Recognition of a basic surface on Nostoc RelE by an antibody Fv

The site on RelE, an addiction module toxin from an unclassified Nostoc, is crowded with lysines and arginines, many on flexible loops. These side chains carry a positive charge at the end of a largely hydrocarbon stem, so a binder must accommodate charged and nonpolar groups at close quarters. Structures and binding outcomes here are all computed, and none is measured.

Target: MYKIEFSPKAERAFSKLSELVREKITLKIDNLTFDPRPPGVKKLKGGKNQYRIRVENYRILYTIEDSILLILIVDLGDRKEIYKNM

Starting Fv: VH: QVQLVETGGGLVQPGGSLRLSCEASEITISDYAMTWVRQAPGKGLEWVSLIDTDGETHLSDSLKGRFTVSRDNSKNTMNLEMNSLRAGDTAVYYCARVNESLFNALDVWGQGTTVTVSS VL: AIQLTQSPSSLSASVGDRVTITCQATHDTNLEMNWYQQKPGKAPKLLIYDDDTLHTGVPSRFSGSGFGTTFTFTISSLQPEDIATYFCHQDLEDFMIFGPGTKVEIK

In silico complex, binder last:
Amino acid sequence: MYKIEFSPKAERAFSKLSELVREKITLKIDNLTFDPRPPGVKKLKGGKNQYRIRVENYRILYTIEDSILLILIVDLGDRKEIYKNM
Amino acid sequence: QVQLVETGGGLVQPGGSLRLSCEASEITISDYAMTWVRQAPGKGLEWVSLIDTDGETHLSDSLKGRFTVSRDNSKNTMNLEMNSLRAGDTAVYYCARVNESLFNALDVWGQGTTVTVSS
Amino acid sequence: AIQLTQSPSSLSASVGDRVTITCQATHDTNLEMNWYQQKPGKAPKLLIYDDDTLHTGVPSRFSGSGFGTTFTFTISSLQPEDIATYFCHQDLEDFMIFGPGTKVEIK
């Protein structure tokens, strides 16, 4: 249903992860194509229309463009690092 | 340093009205979701209302119909209109900033303004 | 509807003691917990967000943990300046909720 795209920043962060972590994150991201607002999602209230999902100690930040069925993965990483970049 | 300052508190009779203001400094208030939280004497914190960056408002169910939250971007203020006040509305009213970088935690608080509803 | 409770409602401890406060949700929201400190006569101050992440400038003696419906807040070595009421908090889609608070005093 929804198409997934990665920002350059998110692509770099993803490539640095271990294979095991990439596999877990990929499963979570793939589920967004069917349900862009899954249980446990949080909409961030900063006006950027960003959402956050959790995978263990990792956070995935993304936007949803419902009109064109697009999910853009904006950033991802360990929660201690991701808040420094926001 | 980001600061929030509440004004407009005071003594009011039951059934009366009051308007609180929260003025922000060193930030543009419309860039953030903003919230009101109150605390009755000797009691805990109770969420009152929120206005998001798009101007959409949310209020505690028990306060709908009596309270209205709004923002005046020209004055860099968030406001709380309180009508049909009751003794149970006696509290210190705080405004606070919602910080999306902290997953919507409340990272800046004002010092509060006191509303006393008494006959 | 979801509610947060805290235990104990108050406690008294000596300087240097380990203090633990529990926040209990009535059901699992799968959302992070935040913690605030309110010193007497002052506004609340954010200490911990995202379950266990310390806000900037918060001393390392403070910590948080938990998952599901049970979350804990710990002061590893109580200091005199830690006299305060501590609140847990969750941000939901259309509203926010706070725990009732735990008052911490020095013996």

Numbering is sequential along each chain. Binder residues are marked VH or VL, and unmarked residues belong to the target. Each round mutates the incumbent, the best design so far, and is compared with it.

Round 1. VL E32, in CDR-L1, lies against K42 and forms salt bridges with K42 and R52. The prediction for VL E32Q is sharply reduced binding. No reliable pose emerges. Glutamine has nearly the shape of glutamate but is neutral, which suggests that the charge matters here.

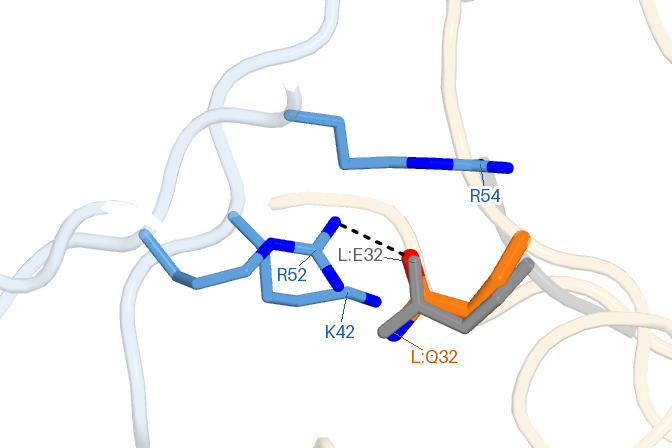
VL E32Q near K42, R52 and R54, with the old side chain gray, the new one orange and target residues blue. These views use one predicted model apiece and draw its polar contacts as dashes; the text counts only contacts that most of the models share.

Round 2. VH T53, in CDR-H2, rests on G46 and G47. Once VH T53N is made, the Fv is expected to grip about as tightly as the incumbent. The asparagine touches G46 and hydrogen-bonds to its backbone, but the G47 contact and the salt bridge from VH E100 to K48 disappear. Gain and loss may cancel, and the incumbent stays.

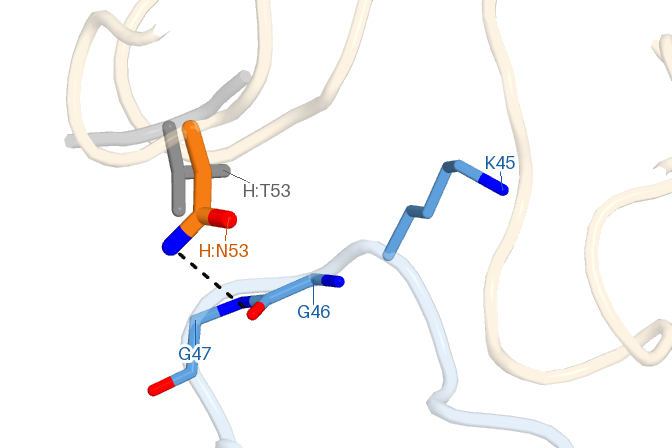
VH T53N beside K45, G46 and G47.

Round 3. VL L31, in CDR-L1, packs against K42. With VL L31W, the Fv ends up binding far worse in the model. The variant has no dependable pose, so the cause is uncertain, but the indole may be too bulky for the space beside the lysine.

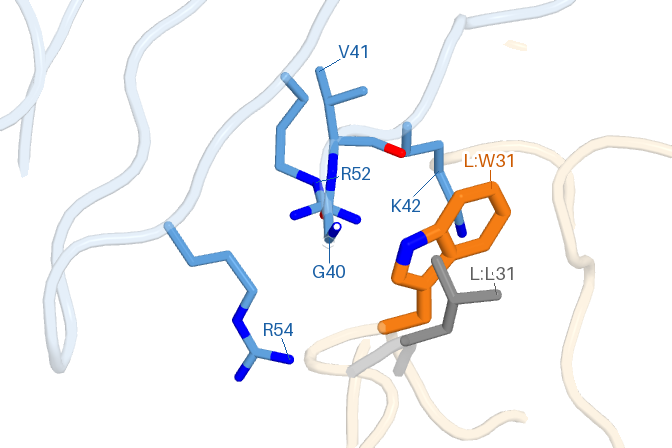
VL L31W near G40, K42, R52 and R54.

Round 4. VH A33, in CDR-H1, touches K45. If the Fv carries VH A33E, it is predicted to bind much less strongly. No convincing complex is found. An acid beside a lysine looks attractive, but VH L50, VH V98 and VL D91 already surround K45, and a glutamate may crowd them or repel the aspartate.

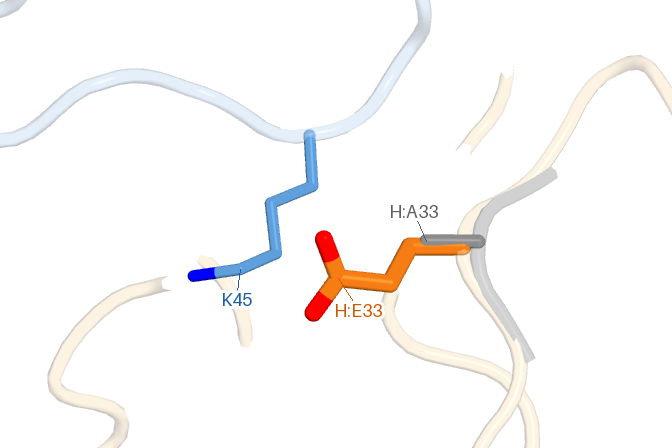
VH A33E laid onto the earlier design's pose, beside K45.

Round 5. In CDR-L3, VL D91 pairs with K42 and K45, while VL E93 only grazes K45. Together, VL D91Y and VL E93R amount to a large predicted setback. The pose becomes uncertain. Removing acids and adding an arginine probably suits this basic surface poorly, though the mutations cannot be judged separately.

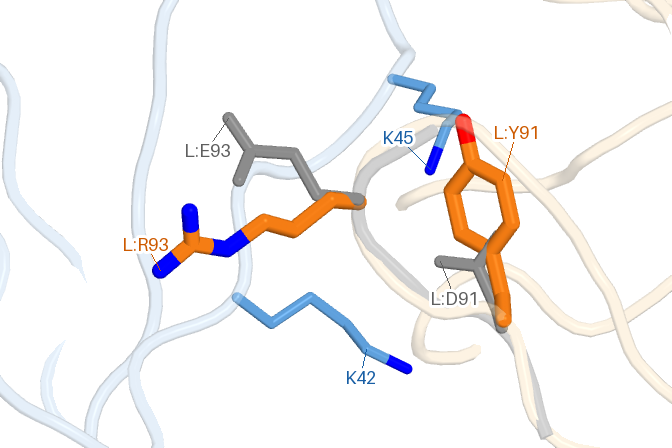
VL D91Y and VL E93R laid onto the earlier design's pose, near K42 and K45.

Round 6. VL T53, in CDR-L2, contacts the helical residue Y83. Next to the incumbent, the VL T53I variant is predicted to bind far better. Isoleucine keeps Y83 and also reaches R79 and K80, while VH E100 gains packing against K48. The larger nonpolar side chain probably covers the basic residues' stems as well as the aromatic ring. This variant becomes the incumbent.

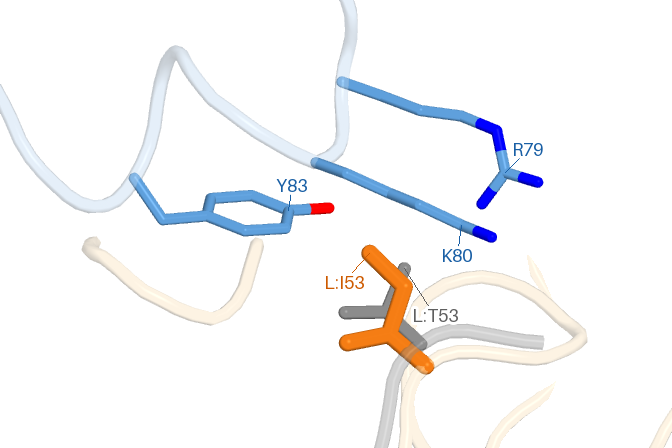
VL T53I with R79, K80 and Y83.

Round 7. VL D91N replaces the CDR-L3 aspartate that pairs with K42 and K45. The computed verdict is greatly reduced binding. No trustworthy pose results. Since asparagine preserves the size, the missing charge is the likely cause, and that loss could also account for round 5.

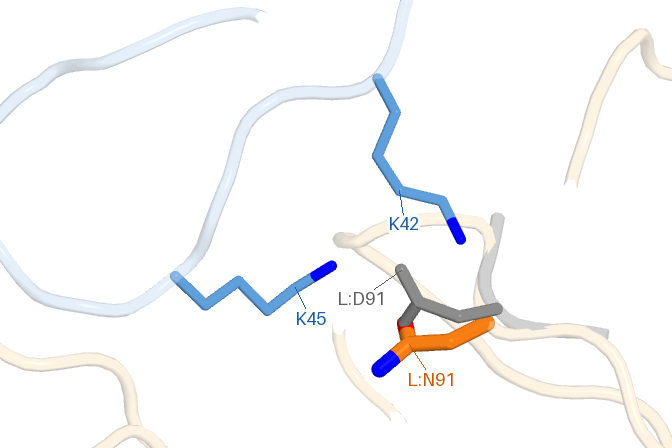
VL D91N laid onto the earlier design's pose, near K42 and K45.

Round 8. VH D31, in CDR-H1, brushes G46, and VL I53 covers R79, K80 and Y83. Once VH D31S and VL I53A are made, the modelled grip is much looser than the incumbent's. The serine remains marginal, and the alanine reaches only Y83. Lost packing would agree with round 6, but the removal of a negative charge from VH may contribute.

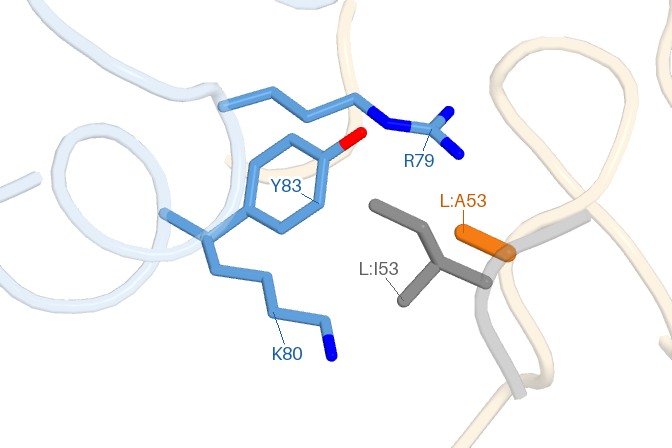
VL I53A with R79, K80 and Y83.

Round 9. VL N30, in CDR-L1, touches G40 and makes a backbone hydrogen bond with R54, while the framework residue VL Y49 lies against Y83. With VL N30L and VL Y49K, predicted binding ends up far worse. The leucine meets P39 and G40 but lacks the R54 bond, and the lysine finds no lasting partner. VH L102 gains contacts as VH packing along K45 to G47 thins. The lost ring, the added positive charge or the lost bond could each be responsible.

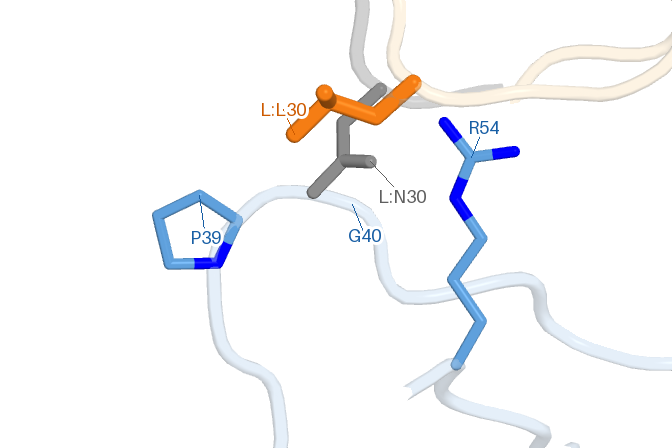
VL N30L near P39, G40 and R54.

Round 10. VH N104, in CDR-H3, packs against L44 and K45 and hydrogen-bonds to the backbone of K43 and K45. If mutated by VH N104D, the Fv is expected to bind much less strongly. The aspartate gains a salt bridge with K45 but loses the K43 bond, and VH E100 parts from K48. An amide can donate a hydrogen bond to a backbone carbonyl and a carboxylate cannot, which may outweigh the new ion pair.

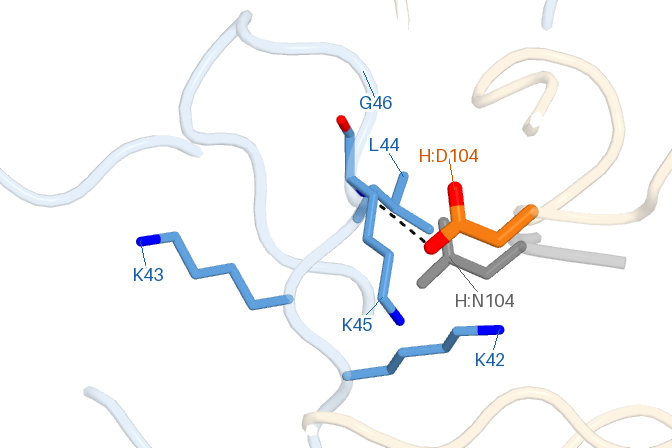
VH N104D beside the loop from K42 to G46.

Round 11. VL E32 forms salt bridges with K42 and R52. In summary, VL E32D is a predicted improvement. The aspartate keeps the same partners, although VL D91 loses its bridge to K42 and VL Y49 slips from Y83. The contacts do not explain the gain, but a shorter acid may give up less freedom on binding. The mutation joins VL T53I in the incumbent.

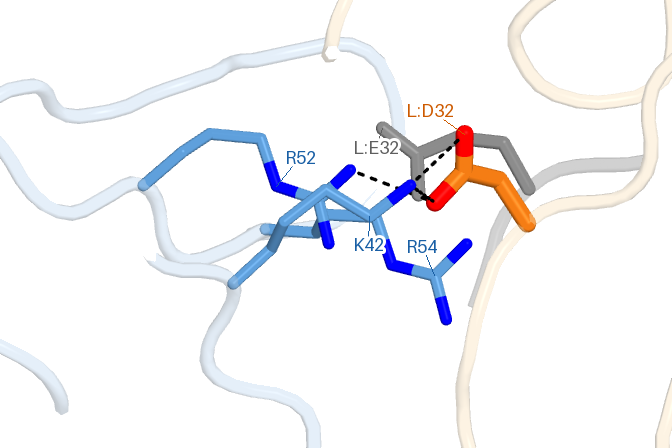
VL E32D with K42, R52 and R54.

Round 12. VL L31 now lies against G40 and K42. Compared with the incumbent, the VL L31V variant is predicted to bind worse. Valine only skims K42 and R54. Taken with round 3, this suggests a space that suits leucine, with valine too short and tryptophan too large.

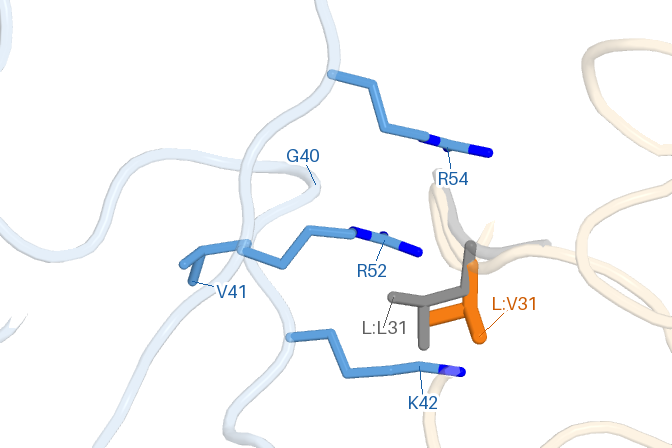
VL L31V near G40, K42, R52 and R54.

Round 13. VL D50, in CDR-L2, pairs with R59 and makes a backbone hydrogen bond with R79. The prediction for VL D50T is a steep reduction in binding. Threonine hardly reaches either arginine. VL D32 picks up a salt bridge with R59, but apparently cannot make up for the missing acid.

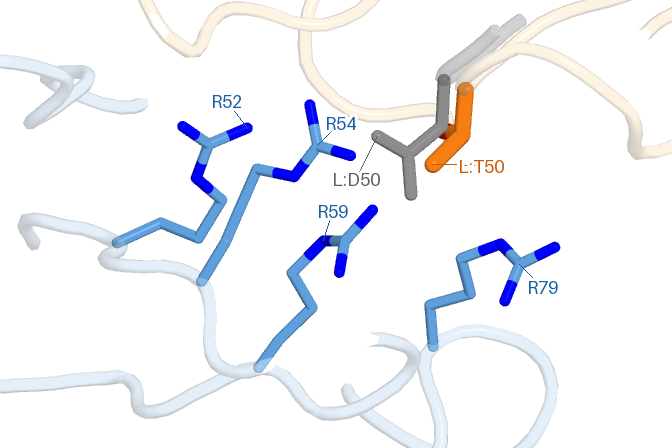
VL D50T among R52, R54, R59 and R79.

Round 14. VH N104 still bonds to the backbone of K43 and K45. Once VH N104D is made in the present incumbent, the expected grip is far looser. As in round 10, a salt bridge with K45 appears and the K43 bond vanishes. The same result in a different background strengthens the case for a hydrogen-bond donor here.

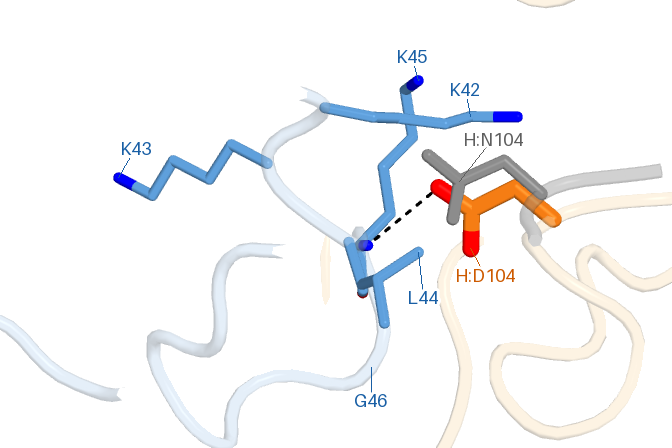
VH N104D with K42, K43, L44, K45 and G46.

Round 15. VH T53 rests on G46 and G47, and VL Y49 now has only slight contact with Y83. With VH T53V and VL Y49F, the Fv ends up binding better in the model. Valine keeps the glycine contacts, and phenylalanine settles against Y83, as does VH L102. VH E100 gains a bond to the G46 backbone, while VH F103 leaves R59 and VL D50 loses its R79 bond. Each mutation removes a hydroxyl, perhaps making burial cheaper, but neither is tested alone. Both are carried forward.

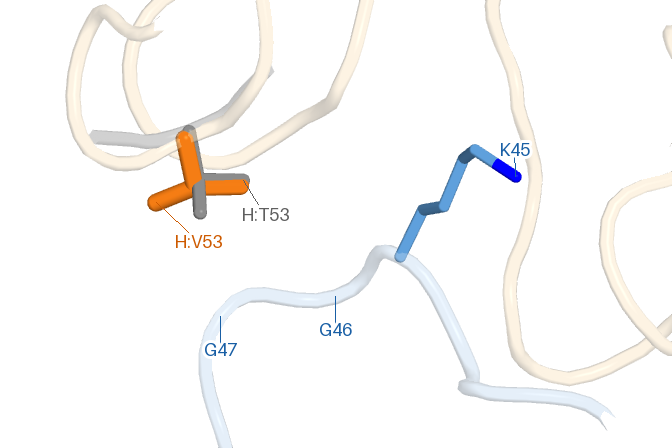
VH T53V beside K45, G46 and G47.

Round 16. VL D52, in CDR-L2, forms a salt bridge with R79. If the Fv carries VL D52P, it is predicted to bind much less strongly. Proline merely packs against R79, VL D51 loses its bridge to R54, and VL D32 shifts from K42 toward R54 and R59. Lost charge and a constrained backbone could both disturb this network.

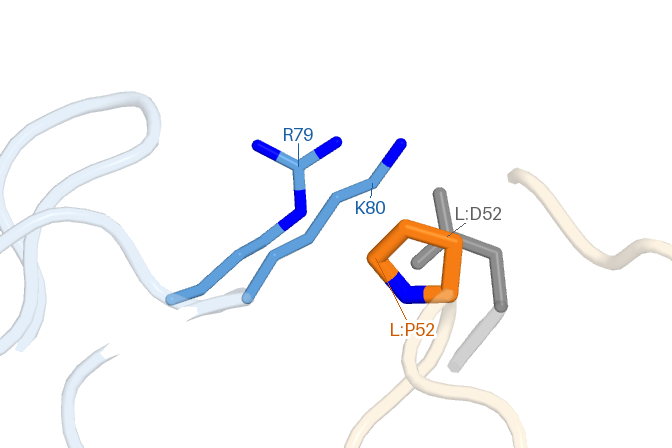
VL D52P beside R79 and K80.

The best design is that of round 15, carrying VH T53V, VL E32D, VL Y49F and VL T53I. It has a confidently modelled interface and is predicted to bind far better than the starting Fv.

Final Fv: VH: QVQLVETGGGLVQPGGSLRLSCEASEITISDYAMTWVRQAPGKGLEWVSLIDVDGETHLSDSLKGRFTVSRDNSKNTMNLEMNSLRAGDTAVYYCARVNESLFNALDVWGQGTTVTVSS VL: AIQLTQSPSSLSASVGDRVTITCQATHDTNLDMNWYQQKPGKAPKLLIFDDDILHTGVPSRFSGSGFGTTFTFTISSLQPEDIATYFCHQDLEDFMIFGPGTKVEIK

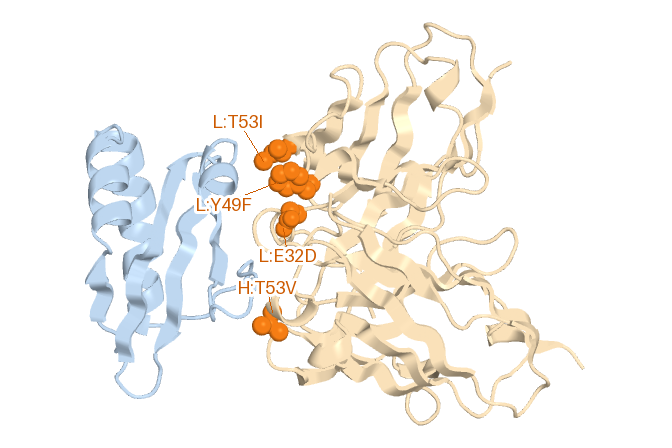
The final complex, with the target pale blue, the binder pale orange and side chains that differ from the start as orange spheres.

The predictions favor a set of well-placed acids on VL: D32 for K42 and R52, D50 for R52 and R59, D52 for R79, and D91 for K45. VL D51 also pairs with R54, though it is never varied. At VL 32, the shorter acid is preferred. Along the loop from K43 to G47, the models favor backbone recognition, with an amide at VH 104 and a small side chain at VH 33.

Nonpolar contacts complete the predicted fit: leucine at VL 31 against K42, and isoleucine at VL 53 across R79, K80 and Y83. Phenylalanine at VL 49 and valine at VH 53 are favored as a pair. The predictions argue against neutralizing the paired acids, resizing VL L31 or placing proline at VL 52, and, less certainly, against adding basic residues. They also disfavor new acids at VH 33 and VH 104: even on so basic a target, a carboxylate appears to help only where it has room and replaces no needed hydrogen-bond donor.